# A helical minibinder against a Ruminococcus CopG domain protein

The target is a ribbon-helix-helix CopG domain-containing protein from Ruminococcus: MCKIKTILTHVRIPEDIIDDIKREAEKKGTDISKEVVYMLRHYKHPLTPFVVIKIQNIVNRACTIAMRYAPDIVRELQRDMNELWKYLK

The starting binder has 93 residues: DRREIRRTLREIREPLREIREALRELERLKREAERQAEEAEREGRSERDPEVRRIFRAIAEAARREAERLSRLADWLRRLVDVLVAIDRALNA

Here is the predicted structure of the unmutated complex.
Amino acid sequence: MCKIKTILTHVRIPEDIIDDIKREAEKKGTDISKEVVYMLRHYKHPLTPFVVIKIQNIVNRACTIAMRYAPDIVRELQRDMNELWKYLK
Amino acid sequence: DRREIRRTLREIREPLREIREALRELERLKREAERQAEEAEREGRSERDPEVRRIFRAIAEAARREAERLSRLADWLRRLVDVLVAIDRALNA
Repeated sequence: MCKIKTILTHVRIPEDIIDDIKREAEKKGTDISKEVVYMLRHYKHPLTPFVVIKIQNIVNRACTIAMRYAPDIVRELQRDMNELWKYLK
Repeated sequence: DRREIRRTLREIREPLREIREALRELERLKREAERQAEEAEREGRSERDPEVRRIFRAIAEAARREAERLSRLADWLRRLVDVLVAIDRALNA
């Protein structure tokens, strides 16, 4: 019994999407196949830099006010947020 | 004095409203990531080619990681909401 060896799988992809994939692969110094795998593994993520910045601005204003009344708790929350940002990257 | 307390209460309620709006948005995004993971898992189970199955598994894993990231951020924001609510209640007492 001879199993399928490595084969080329053909899929039809819109040209504008292929062009985007090519550009991203070139930017990263990688090839198209690896970029396709990367994009499929990281399917469109909703936690964008815009959402992150918006939340950071709200949090900063809230913490400034709360620091006046509950500084120890706010400092604890801020330390936890610093660790959380490492995880969210 | 009492004017300062009322000013602080007004200043707390705006960020509180905005954080609650952000929480609703994060919960929506978390549900979307979970749906994406479930869809990828279903599509992977129906695939005959092992390489294609691995791709769908990777998508599902990435989507679940995103849902967990959103959940952890939401949990943190809820803790901040609890602090702001406690301050509001103390100032109204």

The binder lays two helices across the target. The first follows the target helix bearing Ile55, Ile58, Ala62 and Ile65, while the second runs from the target's Tyr43 to Leu47 loop, past Leu88 and Leu77, to Tyr69. All structures and outcomes here are computed, and none has been tested experimentally.

## The target's helical face

Round 1 changes binder Pro15, which rests on target Ala62, to Asn, and Leu73, which packs against target Leu47 and Leu88, to Arg. The design is predicted to bind more weakly. Asn15 still meets Ala62, while Arg73 leaves Leu47 for Trp85 and Leu84, hydrogen-bonding to the latter's backbone. A charge among leucines may be costly, though either change could be responsible.

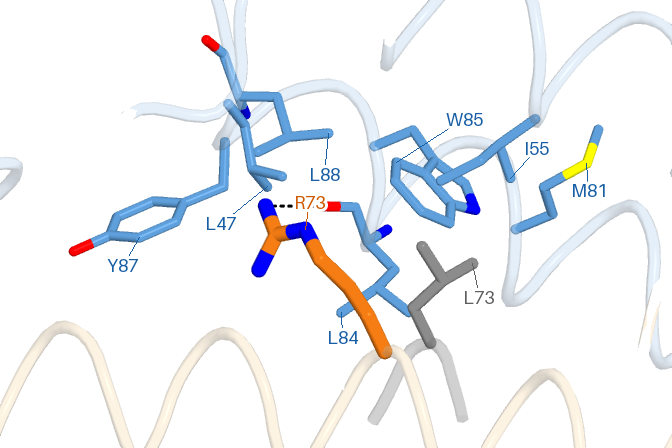
Binder Leu73 to Arg near target Leu47, Leu84 and Leu88, with the old side chain gray, the new one orange and target residues blue. In every panel, a dashed line is a polar contact in that particular model; the text counts only contacts that most of the models share.

Round 2 makes Leu84 to Phe and Ile87 to Thr in the binder's second helix, where the old residues touch target Ala62, and Ala66 and Tyr69, respectively. Predicted affinity is essentially unchanged. Phe84 spreads onto Ile65 and Ala66, Thr87 keeps only Tyr69, and the binder shifts, losing some first-helix contacts. Gains and losses may cancel.

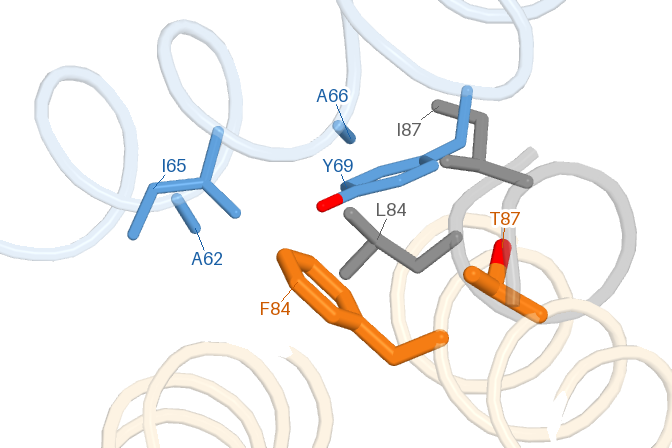
Leu84 to Phe and Ile87 to Thr beside target Ala62, Ile65, Ala66 and Tyr69.

In round 3, binder Arg65, which has no steady partner, becomes Lys, and Leu73, against target Leu47 and Leu88, becomes Val. Predicted affinity falls. The binder moves, and Val73 reaches only Leu88. Both replacements at 73 lose Leu47, suggesting that leucine's reach matters, though neither is tested alone.

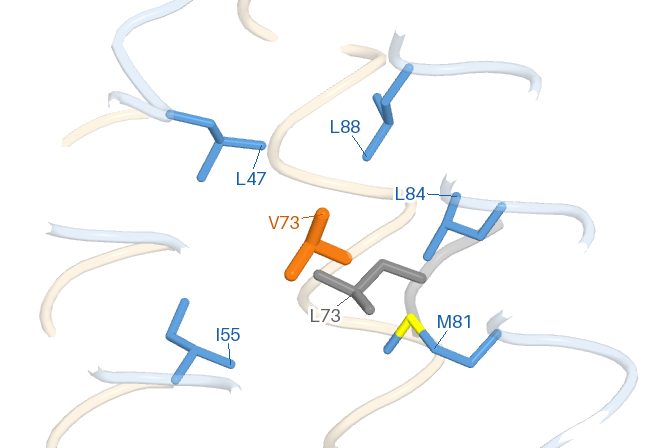
Leu73 to Val among target Leu47, Leu84 and Leu88.

Round 4 changes binder Pro15, on target Ala62, to Leu, and Glu51, away from the interface, to Gly. This design is predicted to bind more tightly and becomes the running best. Leu15 covers Arg61 as well as Ala62, while Gly51 touches nothing on the target. Leucine probably adds nonpolar packing and restores a backbone hydrogen bond that proline denies the helix, although Gly51 may contribute.

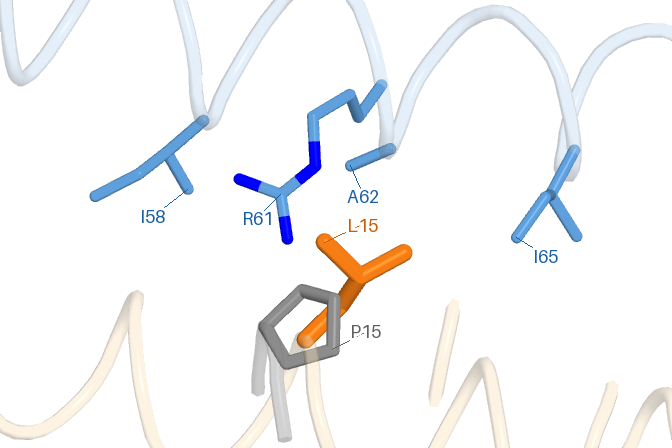
Pro15 to Leu against target Arg61 and Ala62.

## The Pro46 loop and neighboring helices

Round 5 takes binder Leu29, which leans on target Pro46, to Ala, and the noncontacting Ala58 to Arg. Predicted affinity holds about level. The binder resettles with Ala29 against Pro46 and Leu47, perhaps making up for the shorter side chain, and Arg58 finds no partner.

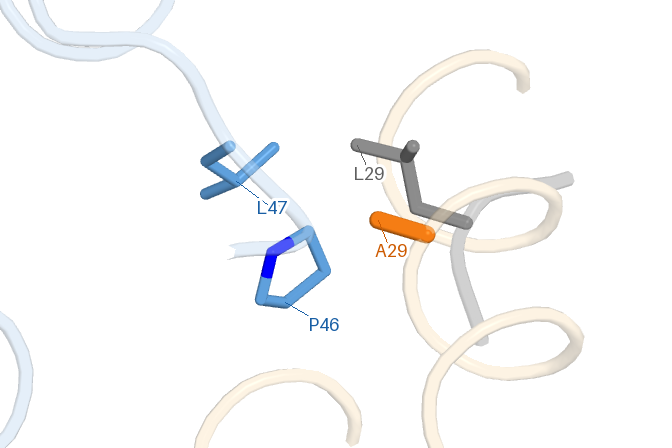
Leu29 to Ala beside target Pro46 and Leu47.

Round 6 pairs Arg69 to Asn with Trp76 to Leu. Binder Arg69 hydrogen-bonds to target His45 and lies against Tyr87 and Leu88. Trp76 covers target Val59, Leu77, Asp80, Met81 and Leu84, with a hydrogen bond to the Leu77 backbone. The design is predicted to bind about as well as the running best. Asn69 keeps Tyr87 and Leu88, and Leu76 keeps Asp80, Met81 and Leu84. Both hydrogen bonds go, so they appear dispensable.

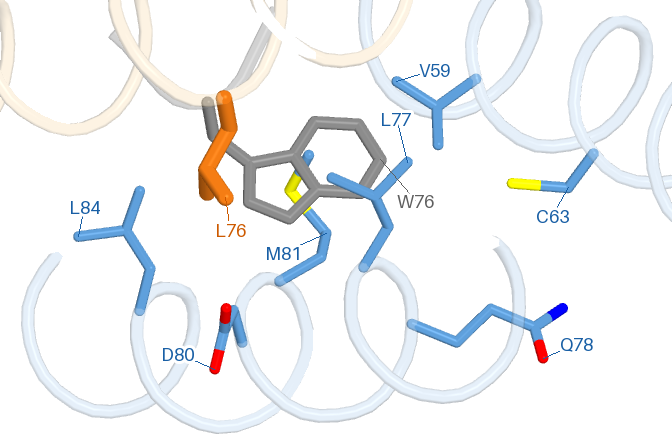
Trp76 to Leu near target Val59, Leu77, Met81 and Leu84.

In round 7, binder Leu15, on target Arg61 and Ala62, becomes Phe, and Glu18, which touches target Ile58 and forms a salt bridge with Arg61, becomes Pro. Predicted affinity falls sharply. Phe15 adds Ile65 and Pro18 keeps Ile58, but the salt bridge disappears and the binder shifts. A mid-helix proline that also removes a charge pair is the likelier cause, though the bulky ring may share the blame.

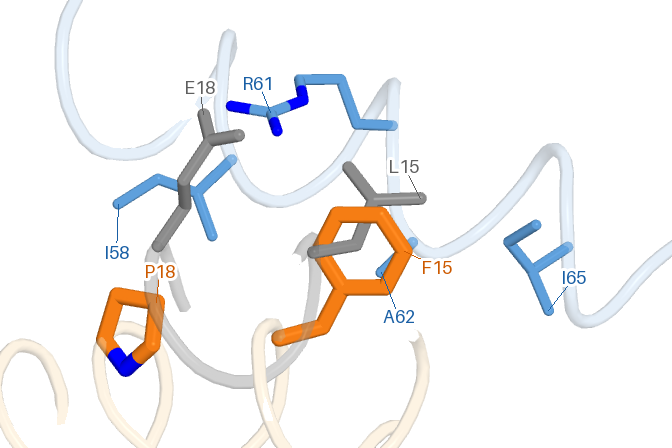
Leu15 to Phe and Glu18 to Pro along target Ile58, Arg61, Ala62 and Ile65.

Round 8 changes Leu29 to Met and Glu66 to Asp. Both original binder residues touch target Pro46, and Glu66 also packs against and hydrogen-bonds to His45. The pair is predicted to improve binding, and this design becomes the running best. Met29 and Asp66 each contact Pro46 alone. A flexible methionine and shorter acid may fit the loop more comfortably, but the contacts do not explain the gain.

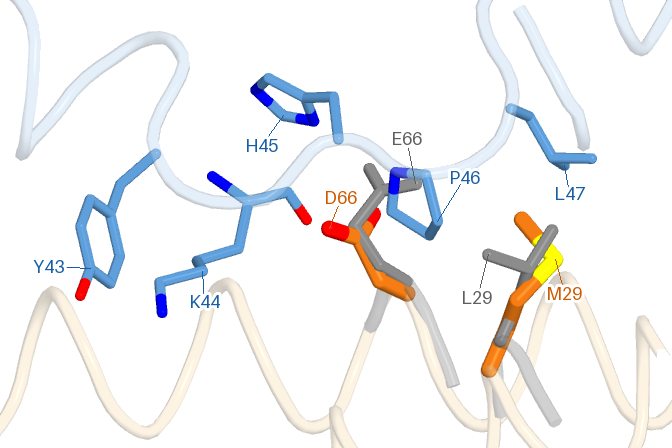
Glu66 to Asp and Leu29 to Met beside target His45 and Pro46.

Round 9 changes binder Phe56, which has no steady contact, to Trp, and Asp66, on target Pro46, to Leu. Together they are predicted to impair binding. Trp56 gains no partner, Leu66 only grazes Tyr43, Lys44 and Pro46, and binder Met29 and Leu70 both lose Pro46. Leucine may sit poorly against this partly polar loop.

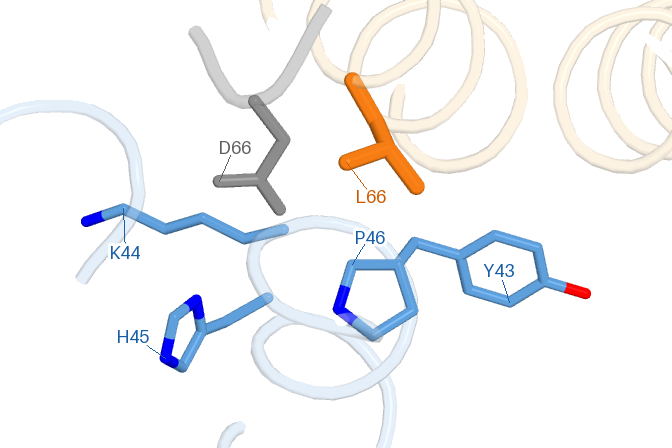
Asp66 to Leu at target Tyr43, Lys44, His45 and Pro46.

## The rim and the target's C-terminal helix

Round 10 makes Ile5 to Thr and Val52 to Leu, at binder positions without steady target contacts. Predicted affinity scarcely moves. Neither new residue engages the target, which probably explains the indifference.

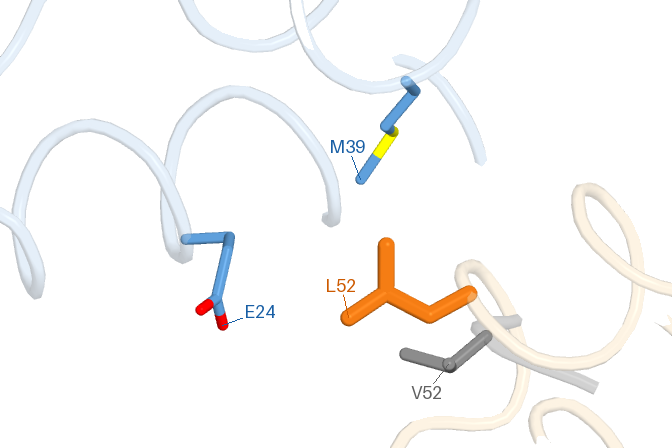
Val52 to Leu with target Glu24 and Met39, the old binder superimposed on the new pose.

In round 11, binder Glu39, off the interface, and Arg69, against target Tyr87 and Leu88, both become Asn. The design is predicted to bind much like the running best. Asn39 stays clear of the target, while Asn69 gives up Leu88 but keeps Tyr87 and hydrogen-bonds to its backbone. This edge seems to accept a shorter polar residue.

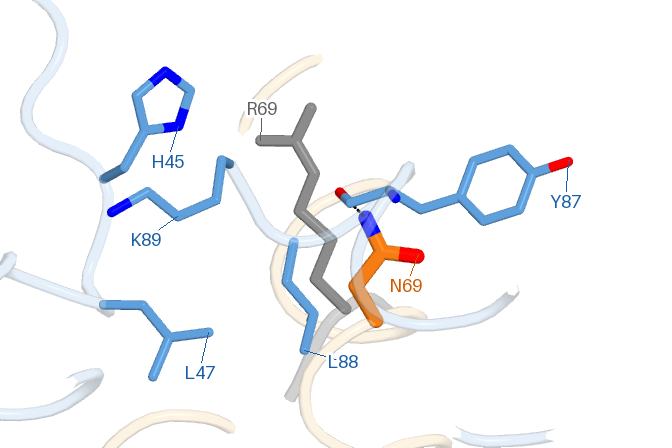
Arg69 to Asn near target Tyr87 and Leu88.

Round 12 changes the binder's noncontacting Ala62 to Glu, and Trp76, on target Val59, Leu77, Met81 and Leu84, to Leu. Predicted affinity stays about the same. Leu76 retains only Met81, while Glu62 reaches His45 and other contacts form around target Tyr38, Met39 and Tyr43. These could compensate, though round 6 also suggests the large ring is optional.

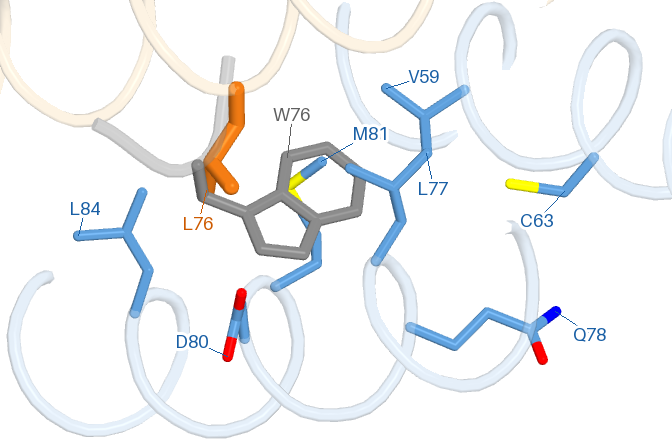
Trp76 to Leu facing target Val59, Leu77, Met81 and Leu84.

## The loop, Ile58 and the Leu77 patch

Round 13 combines Asp66 to Leu, at target Pro46, with Arg79 to Gln, where the binder's arginine touches target Leu77 and pairs with Asp80. The design is predicted to bind more weakly. Leu66 moves to His45, binder Leu70 again loses Pro46, and Gln79 keeps Leu77 without the salt bridge. Poorer loop packing and the lost charge pair could both count.

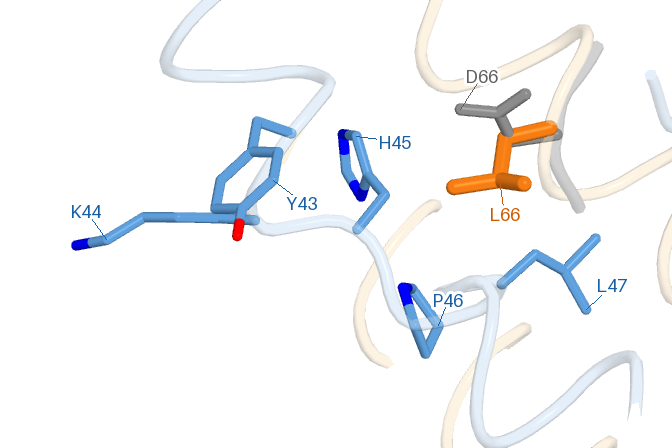
Asp66 to Leu near target His45 and Pro46.

Round 14 revisits Phe56 to Trp, off the interface, with Arg69 to Asn, at target Tyr87 and Leu88. There is little change in predicted affinity. The binder shifts, Trp56 meets His42, and Asn69 holds only a hydrogen bond to the Tyr87 backbone. Since Trp56 is tolerated here, Leu66 looks the likelier liability in round 9.

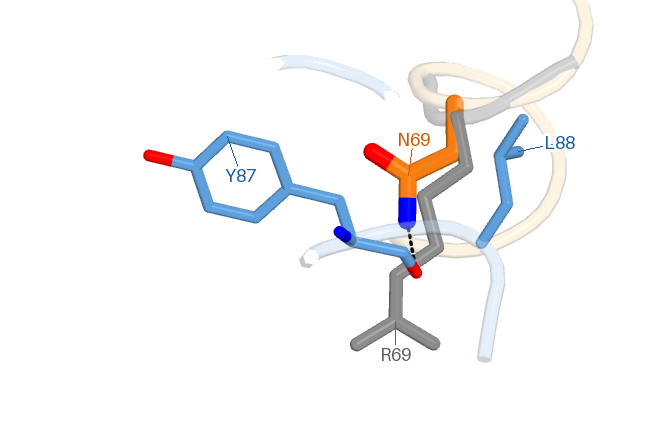
Arg69 to Asn beside target Tyr87 and Leu88, the old binder superimposed on the new pose.

In round 15, binder Ile19, packed on target Ile58, becomes Gln, and Glu47, a loop residue with no steady partner, becomes Leu. Predicted affinity falls. Gln19 still touches Ile58, and the new leucine stays off the target. A polar amide is plausibly a poorer match for isoleucine, though the loop change cannot be excluded.

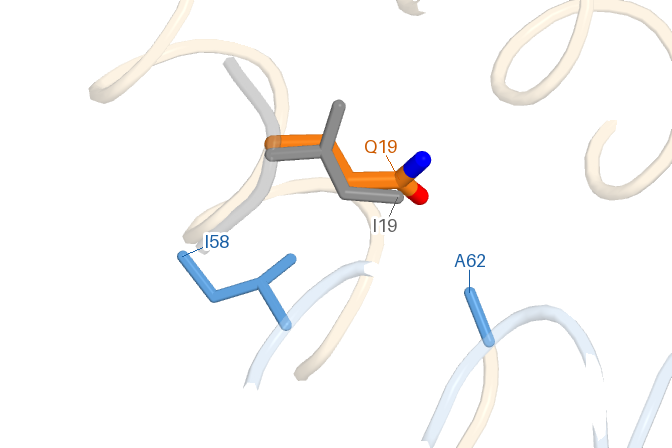
Ile19 to Gln near target Ile58 and Ala62, the old binder superimposed on the new pose.

Round 16 changes binder Ile19, on target Ile58, to Val, and returns Asp66, on target Pro46, to Glu. The combination is predicted to impair binding. Val19 only brushes Ile58, while Glu66 keeps Pro46. Position 19 may need both length and nonpolar character, although undoing Asp66 could also be the cause.

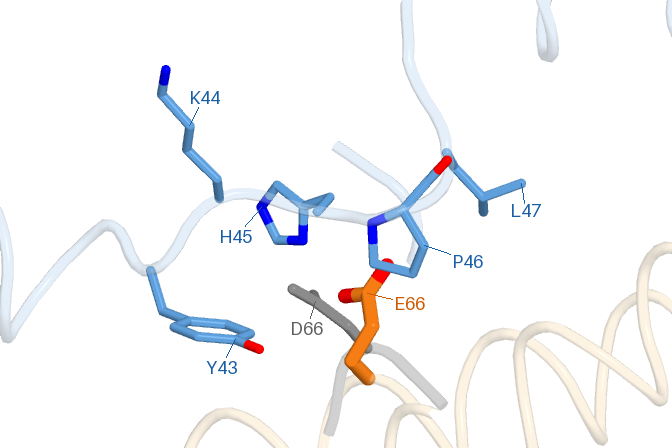
Asp66 to Glu beside target His45 and Pro46.

Round 17 changes binder Asp66, on target Pro46, to Val, and Trp76, across target Val59, Leu77, Met81 and Leu84, to Arg. The design is predicted to bind far more weakly. The binder shifts and Val66 hardly reaches Pro46. Arg76 keeps Leu77 and forms salt bridges with target Glu76 and Asp80, but abandons Val59, Met81 and Leu84. Since leucine is tolerated at 76, charge seems a likelier problem than losing the ring, and Val66 may add to the cost.

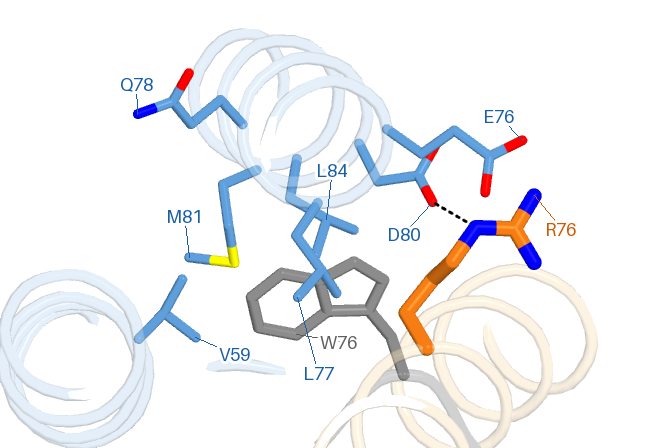
Trp76 to Arg among target Val59, Glu76, Leu77, Asp80, Met81 and Leu84.

## The whole interface

The best design comes from round 8 and carries Pro15 to Leu, Leu29 to Met, Glu51 to Gly and Glu66 to Asp. It is predicted to bind more tightly than the start, with a confidently modelled interface.

Its sequence is: DRREIRRTLREIRELLREIREALRELERMKREAERQAEEAEREGRSERDPGVRRIFRAIAEAARRDAERLSRLADWLRRLVDVLVAIDRALNA

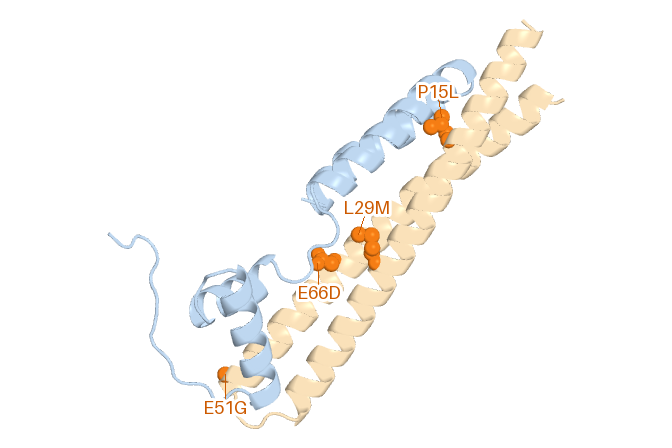
The final complex, with the target pale blue, the binder pale orange and side chains that differ from the start as orange spheres.

Every change is tested in a pair, so individual preferences remain inferences. The predictions favor nonpolar cover of the target's helices: binder Leu15 on Arg61 and Ala62, Ile19 on Ile58, Leu73 by Leu88, and Trp or Leu at 76 over Met81. Alongside these, they favor keeping the salt bridges from binder Glu18 to target Arg61 and from binder Arg79 to target Asp80. At the target's Pro46 loop, they favor a short acid at binder position 66, with Met29 and Leu70 packed alongside, while position 69 accepts Arg or Asn.

The predictions disfavor proline in the first helix at 15 or 18, arginine at 73 or 76, shorter or polar residues at 19 and 73, and Leu or Val at 66.